# Changing an antibody Fv against UPF0102 protein A4V03_14130

Target, UPF0102 protein A4V03_14130: MAEHNDLGKSGENAAVAYLEQKGYLIRDRNWRKGHFELDIVAAKDNELVVVEVKTRSDTLFAAPEDAVDLPKIRRTVRAADAYIKLFQIDNPVRFDIITVVGNDGNFKVEHIEEAFYPPLY

Starting Fv, numbered sequentially along each chain: VH: QVQLVQSGAEVKKPGASVKVSCKASGYNVEASYMNWMRQAPGQGLEWMGWIFFLFDYPKYADKFQGRVTFTLDTSISTAYMELSRLRSDDTAVYYCARHHILRGRALDYWGQGTLVTVSS VL: DVVMTQSPLSLPVTLGQPASISCRSSQSLLLSSGSNALHWYLQKPGQSPQLLIYKASTRFSGVPDRFSGSGSGTDFTLKISRVEAEDVGVYYCMQSKHFPYTFGQGTKLEIK

Here is the predicted structure of the unmutated complex.
Amino acid sequence: MAEHNDLGKSGENAAVAYLEQKGYLIRDRNWRKGHFELDIVAAKDNELVVVEVKTRSDTLFAAPEDAVDLPKIRRTVRAADAYIKLFQIDNPVRFDIITVVGNDGNFKVEHIEEAFYPPLY
Amino acid sequence: QVQLVQSGAEVKKPGASVKVSCKASGYNVEASYMNWMRQAPGQGLEWMGWIFFLFDYPKYADKFQGRVTFTLDTSISTAYMELSRLRSDDTAVYYCARHHILRGRALDYWGQGTLVTVSS
Amino acid sequence: DVVMTQSPLSLPVTLGQPASISCRSSQSLLLSSGSNALHWYLQKPGQSPQLLIYKASTRFSGVPDRFSGSGSGTDFTLKISRVEAEDVGVYYCMQSKHFPYTFGQGTKLEIK
Repeated sequence: MAEHNDLGKSGENAAVAYLEQKGYLIRDRNWRKGHFELDIVAAKDNELVVVEVKTRSDTLFAAPEDAVDLPKIRRTVRAADAYIKLFQIDNPVRFDIITVVGNDGNFKVEHIEEAFYPPLY
Repeated sequence: QVQLVQSGAEVKKPGASVKVSCKASGYNVEASYMNWMRQAPGQGLEWMGWIFFLFDYPKYADKFQGRVTFTLDTSISTAYMELSRLRSDDTAVYYCARHHILRGRALDYWGQGTLVTVSS
Repeated sequence: DVVMTQSPLSLPVTLGQPASISCRSSQSLLLSSGSNALHWYLQKPGQSPQLLIYKASTRFSGVPDRFSGSGSGTDFTLKISRVEAEDVGVYYCMQSKHFPYTFGQGTKLEIK
């Protein structure tokens, strides 16, 4: 129980460290407002970058489809829209996925830039 | 076990429209894009655009804007490409190919192709 | 549109010998992750294209290890260490960083 929560937190820390090392500015982590939640909101090259973090303890996997939480993607798009309006973001917005596989700071990080293009309003 | 199965060959006259289907199986289509390409006889590949299943959201290459429409029937995991106002230089094999949002934009699985012949 | 230029366009090769195909992009395909949005496909005679290499250097599942990809930015290379009869076909590079996605002209590999 506590190990699973620690793994998710450790995976998010690894994703943040990766992004900072690549020159991203971290605006928010675990942003919440009402029902809206965003894992990481970052900025780089005049873009707002919404990042979903997927952490797993094992490198052996089924198809990529098994790792995708489609209801979460829909919620993330709605939460990003709320964030954009709240902070009056004029910049282009990009949606990335970072996968983190492993444990105990022995994480393999994969960054999928612009994983999808949602219709934003 | 991913499969993309396209509808059969078609012969059309100039000015007509054609609708090609691409039925997906072996994966959950909602986290993926269906891309459409064409290849004229003896020539290279040309990307026409994609549609994202999750949001029913198409993007078209400018060259085809106004003549092509991508649609989905998610209930049967099928994408459609309709090309209107056909002309002889639209004669080509039309391909669907997918990319998954977790695999970048590489077209990892392709349909078998659909020959569309436009002749007077 | 990003122009993808392949060289050579025709590549006759003796069985068992190496082959090399160049692909040059008119714009950089380098992503901030360090990956390149450049992919290689083989279209065998009478077949649809099949993915060989993605992100410039990663072999797709089931692709023999005699195929390798390299390069970054604007210059990319596909190599076949020892050409086999089943490698006959047309090789295409494709960029997926900039809309519209674009393909190279193709390189036709033949056994001489």

Every structure and outcome here reflects a computed view of the interface, not a laboratory measurement.

## Mutant 1: light-chain A37L

Status of light-chain A37L: predicted affinity retained from the starting design, which remained the incumbent. Neither alanine nor leucine made lasting contact with the target. Elsewhere, heavy-chain Arg105 gained a hydrogen bond to the backbone of target Glu113, without evident benefit.

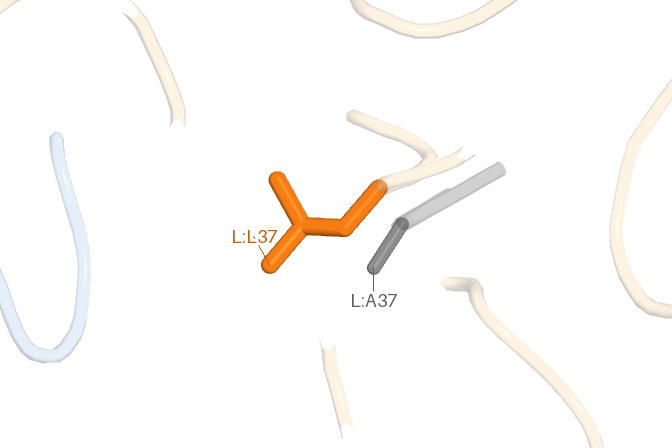
Light-chain A37L, with the old side chain gray and the new one orange; target residues, blue in close-ups, are too distant to appear here. Dashes in these pictures mark polar contacts in a single prediction; some don't hold up in repeat predictions, and the text doesn't count them.

## Mutant 2: heavy-chain L54V and light-chain L31S

Introducing heavy-chain L54V and light-chain L31S decreased predicted affinity. In CDR-H2, Leu54 had rested against target Leu70, Ile73 and Arg74, whereas the shorter valine reached only Arg74. Light-chain position 31 just grazed target Glu113 either way. Lost hydrophobic coverage of the helix seemed the likelier cause, though the changes were not tested separately.

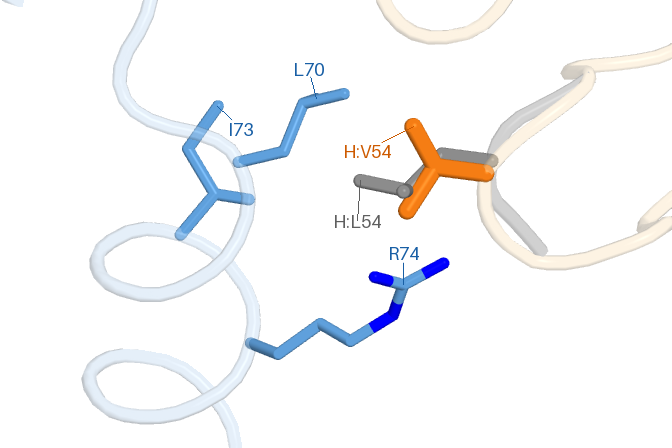
Heavy-chain L54V beside target Leu70, Ile73 and Arg74.

## Mutant 3: heavy-chain G104H and light-chain S35D

The mutant with heavy-chain G104H and light-chain S35D was predicted to bind more avidly, and became the incumbent. In CDR-H3, Gly104 had made no stable contact; histidine hydrogen-bonded to target Glu110 and leaned on target Ile112. Light-chain Asp35 brushed target His111, which serine had not, while heavy-chain Arg105 let go of target Tyr117. The histidine plausibly filled unused space, but the gain belonged to the pair.

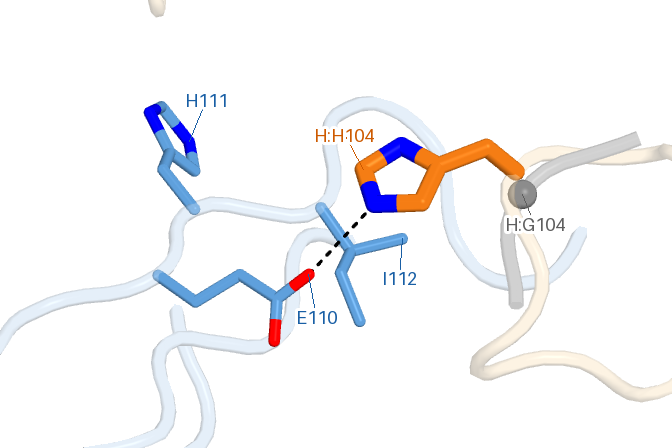
Heavy-chain G104H with target Glu110, His111 and Ile112.

## Mutant 4: heavy-chain H104F

Status of heavy-chain H104F: predicted affinity retained, so the incumbent kept histidine. Phenylalanine gave up the hydrogen bond to target Glu110 and only skimmed target Ile112. A salt bridge between heavy-chain Glu30 and target Arg74 also disappeared. Apparently neither polar contact was essential, and another ring could stand in for histidine.

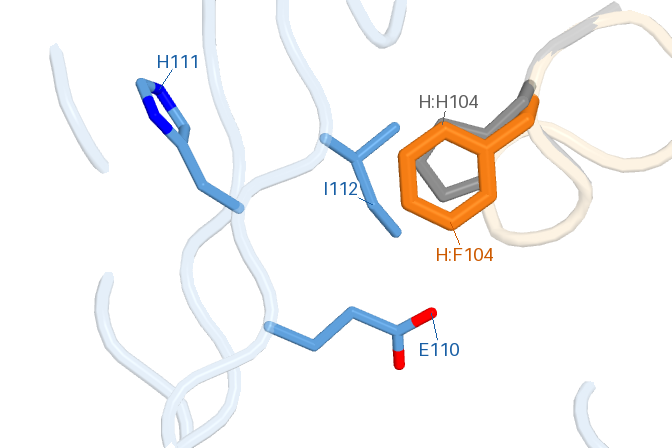
Heavy-chain H104F with target Glu110, His111 and Ile112.

## Mutant 5: heavy-chain F55M and I101L

Introducing heavy-chain F55M and I101L lowered modelled affinity. Heavy-chain Phe55 had covered target Ile73, Val77, Pro118 and Pro119; methionine picked up Arg74 but lost Ile73 and Pro118. Heavy-chain Ile101 had touched target Val68, Ala115 and Phe116, of which leucine kept only Phe116. Both replacements were hydrophobic, suggesting that shape mattered at one or both sites.

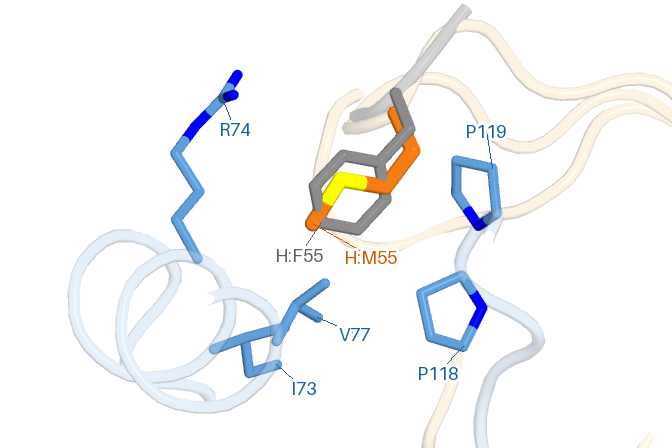
Heavy-chain F55M among target Ile73, Arg74, Val77, Pro118 and Pro119.

## Mutant 6: heavy-chain W50Y and light-chain S32R

The mutant with heavy-chain W50Y and light-chain S32R was expected to bind less avidly than the incumbent. Light-chain Ser32 had hydrogen-bonded to target Tyr24 and Glu113. Arginine traded those side-chain bonds for salt bridges with target Asp45, Glu47 and Glu113, but approached the positive charge of target Arg94. Heavy-chain Tyr50 lost tryptophan's contact with target Tyr117. Repulsion or lost contacts may have outweighed the new salt bridges.

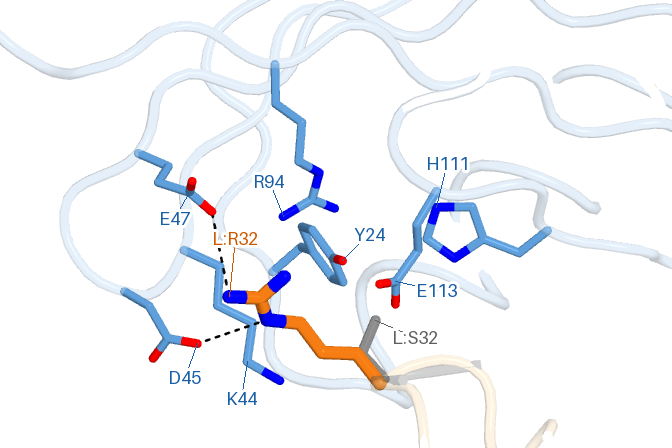
Light-chain S32R near target Tyr24, Asp45, Glu47, Arg94 and Glu113.

## Mutant 7: light-chain S96A

Status of light-chain S96A: predicted affinity improved over the incumbent, and the change was carried forward. This CDR-L3 position had no persistent target contact before or after, and heavy-chain Leu102 even slipped off target Ile112. The contacts did not explain the gain.

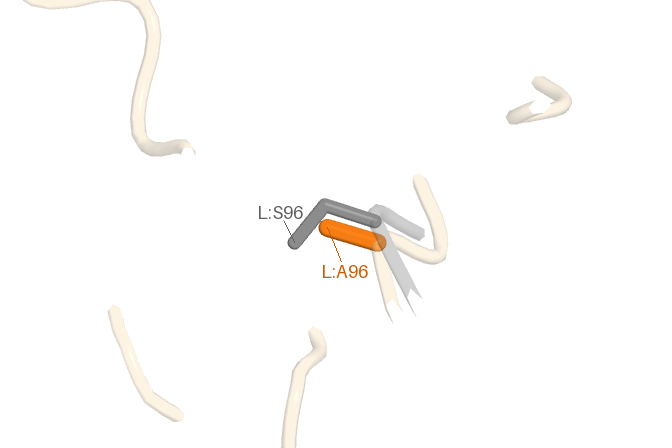
Light-chain S96A, with no target residue near enough to draw.

## Mutant 8: heavy-chain F52L and R105H

Introducing heavy-chain F52L and R105H reduced computed affinity. Heavy-chain Leu52 still met target Phe116, as phenylalanine had, although heavy-chain Ile101 no longer did. Heavy-chain His105 preserved arginine's hydrogen bonds to the backbone of target Glu113 and Glu114, but lost the salt bridge and packing with Glu114. A shorter, mostly neutral side chain probably suited that glutamate less well, though F52L may have contributed.

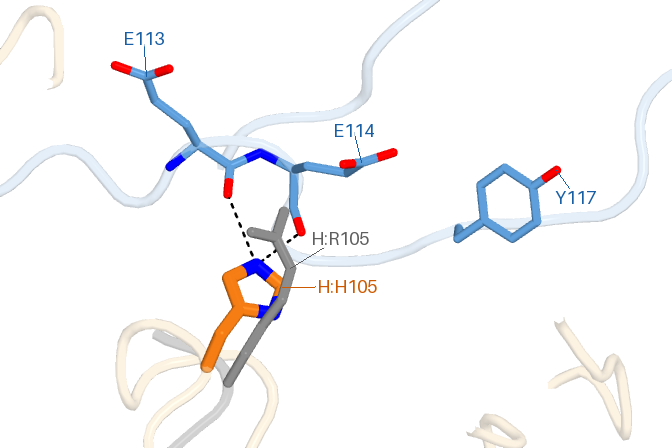
Heavy-chain R105H with target Glu113, Glu114 and Tyr117.

## Mutant 9: heavy-chain R105Y

The heavy-chain R105Y mutant was predicted to bind far less avidly than the incumbent. Of arginine's contacts, tyrosine kept only the hydrogen bond to the backbone of target Glu114. Neighbouring heavy-chain His104 also lost its bond to target Glu110. This lone change pointed to the value of arginine's charge and multiple hydrogen-bond donors along this acidic stretch.

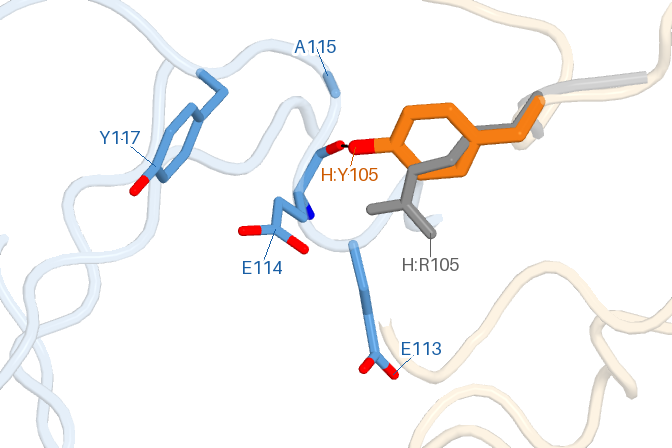
Heavy-chain R105Y with target Glu113, Glu114, Ala115 and Tyr117.

## Mutant 10: heavy-chain H100F

Status of heavy-chain H100F: predicted affinity diminished versus the incumbent. In CDR-H3, phenylalanine kept histidine's contacts with target Pro64 and Glu65 and added target Val68, so lost packing was no explanation. Perhaps a nonpolar ring was a poorer neighbour for the charged glutamate.

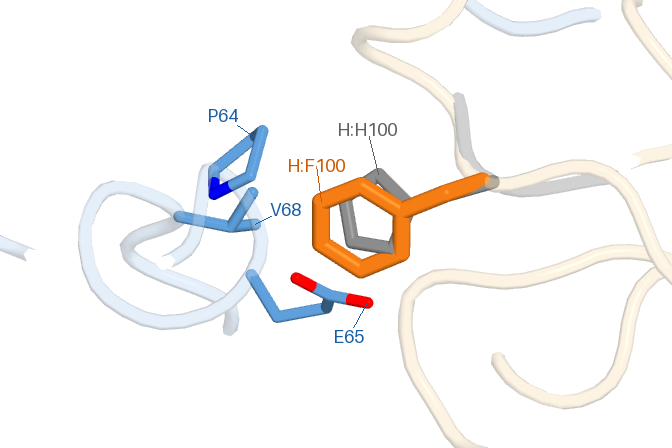
Heavy-chain H100F beside target Pro64, Glu65 and Val68.

## Mutant 11: heavy-chain W50Y and light-chain A37L

Introducing heavy-chain W50Y and light-chain A37L increased predicted affinity, giving a new incumbent. Heavy-chain position 50 only grazed target Tyr117 with either ring, light-chain position 37 still made no lasting contact, and heavy-chain His100 drew away from target Pro64. None of this accounted for the improvement.

A37L had been neutral alone, and W50Y had lost alongside light-chain S32R. Their effects may have depended on each other or on changes adopted in between.

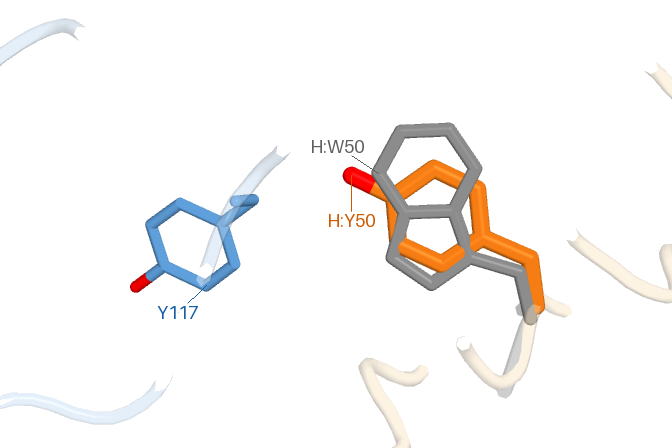
Heavy-chain W50Y beside target Tyr117.

## Mutant 12: heavy-chain Y57F and H104G

The mutant with heavy-chain Y57F and H104G was expected to bind far less avidly than the incumbent. Heavy-chain Phe57 preserved tyrosine's packing against target Tyr117, Pro118 and Pro119. The return to glycine, however, erased histidine's contacts with target Glu110 and Ile112, and heavy-chain Arg105 lost its bond to the backbone of target Glu113. Since phenylalanine had been tolerated at heavy-chain position 104, missing bulk or a more flexible loop seemed the likely problem.

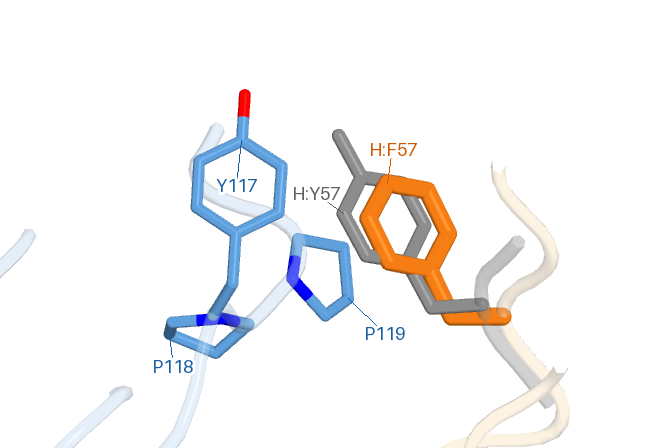
Heavy-chain Y57F against target Tyr117, Pro118 and Pro119.

## Mutant 13: heavy-chain A31G and Y57F

Status of heavy-chain A31G with Y57F: predicted affinity retained, and the incumbent stayed. In CDR-H1, glycine exchanged alanine's contact with target Val68 for a glancing touch on target Leu70. Heavy-chain Phe57 again matched tyrosine's packing. The hydroxyl therefore looked dispensable, strengthening the case that H104G drove the previous loss.

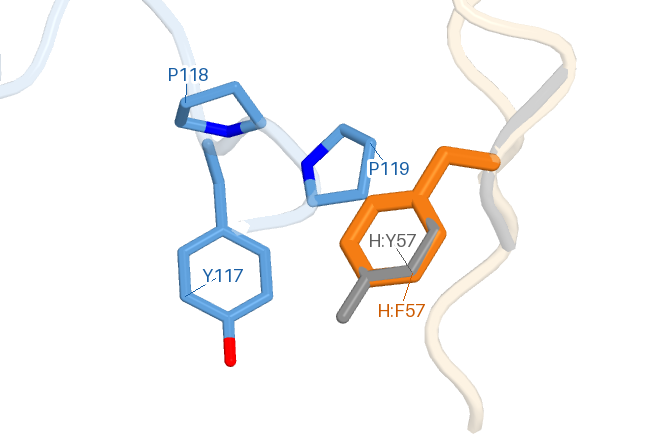
Heavy-chain Y57F with target Tyr117, Pro118 and Pro119.

## Mutant 14: heavy-chain R103G and light-chain S32W

Introducing heavy-chain R103G and light-chain S32W sharply decreased predicted affinity. Glycine removed arginine's packing against target Pro64. Tryptophan lay against target Lys44, Asp45 and Glu113, but forfeited serine's side-chain hydrogen bonds to target Tyr24 and Glu113. Contacts around target Tyr117 also rearranged. A looser CDR-H3, bulk at a small polar site, or both could have been responsible.

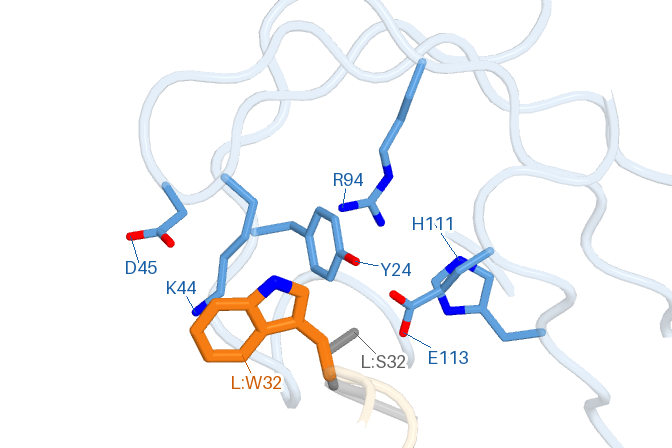
Light-chain S32W near target Tyr24, Lys44, Asp45 and Glu113.

## The final design

The overall best was mutant 11, predicted to bind far better than the start, with a confidently modelled interface. It carried heavy-chain W50Y and G104H, plus light-chain S35D, A37L and S96A.

Final sequence: VH: QVQLVQSGAEVKKPGASVKVSCKASGYNVEASYMNWMRQAPGQGLEWMGYIFFLFDYPKYADKFQGRVTFTLDTSISTAYMELSRLRSDDTAVYYCARHHILRHRALDYWGQGTLVTVSS VL: DVVMTQSPLSLPVTLGQPASISCRSSQSLLLSSGDNLLHWYLQKPGQSPQLLIYKASTRFSGVPDRFSGSGSGTDFTLKISRVEAEDVGVYYCMQAKHFPYTFGQGTKLEIK

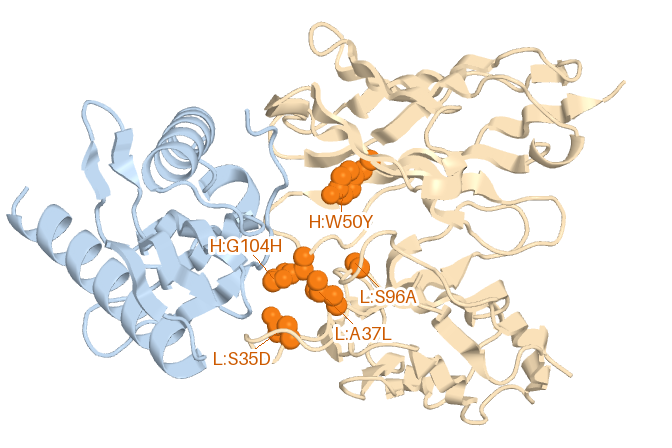
The final complex, with the target pale blue, the binder pale orange and side chains that differ from the start as orange spheres.

## What this target wants

Along the target's acidic stretch of Glu110, Glu113 and Glu114, the predictions favor arginine at heavy-chain 105, a ring such as histidine or phenylalanine at heavy-chain 104, and a small hydrogen-bonding serine at light-chain 32. Salt bridges from light-chain Lys55 to target Glu110 and heavy-chain Arg98 to target Glu65 were also present, though never tested.

On the hydrophobic surface, they favor closely fitting shapes: heavy-chain Leu54 and Phe55 on the target helix, heavy-chain Phe52 and Ile101 around target Phe116, and an aromatic ring at heavy-chain 57 against target Tyr117 through Pro119. These preferences, like that for the serine, rest on paired changes.

The predictions argue against removing the charge at heavy-chain 105 or replacing polar heavy-chain His100 with phenylalanine. More tentatively, they disfavor glycine at heavy-chain 103 or 104 and large side chains at light-chain 32, even ones that reach more of the target.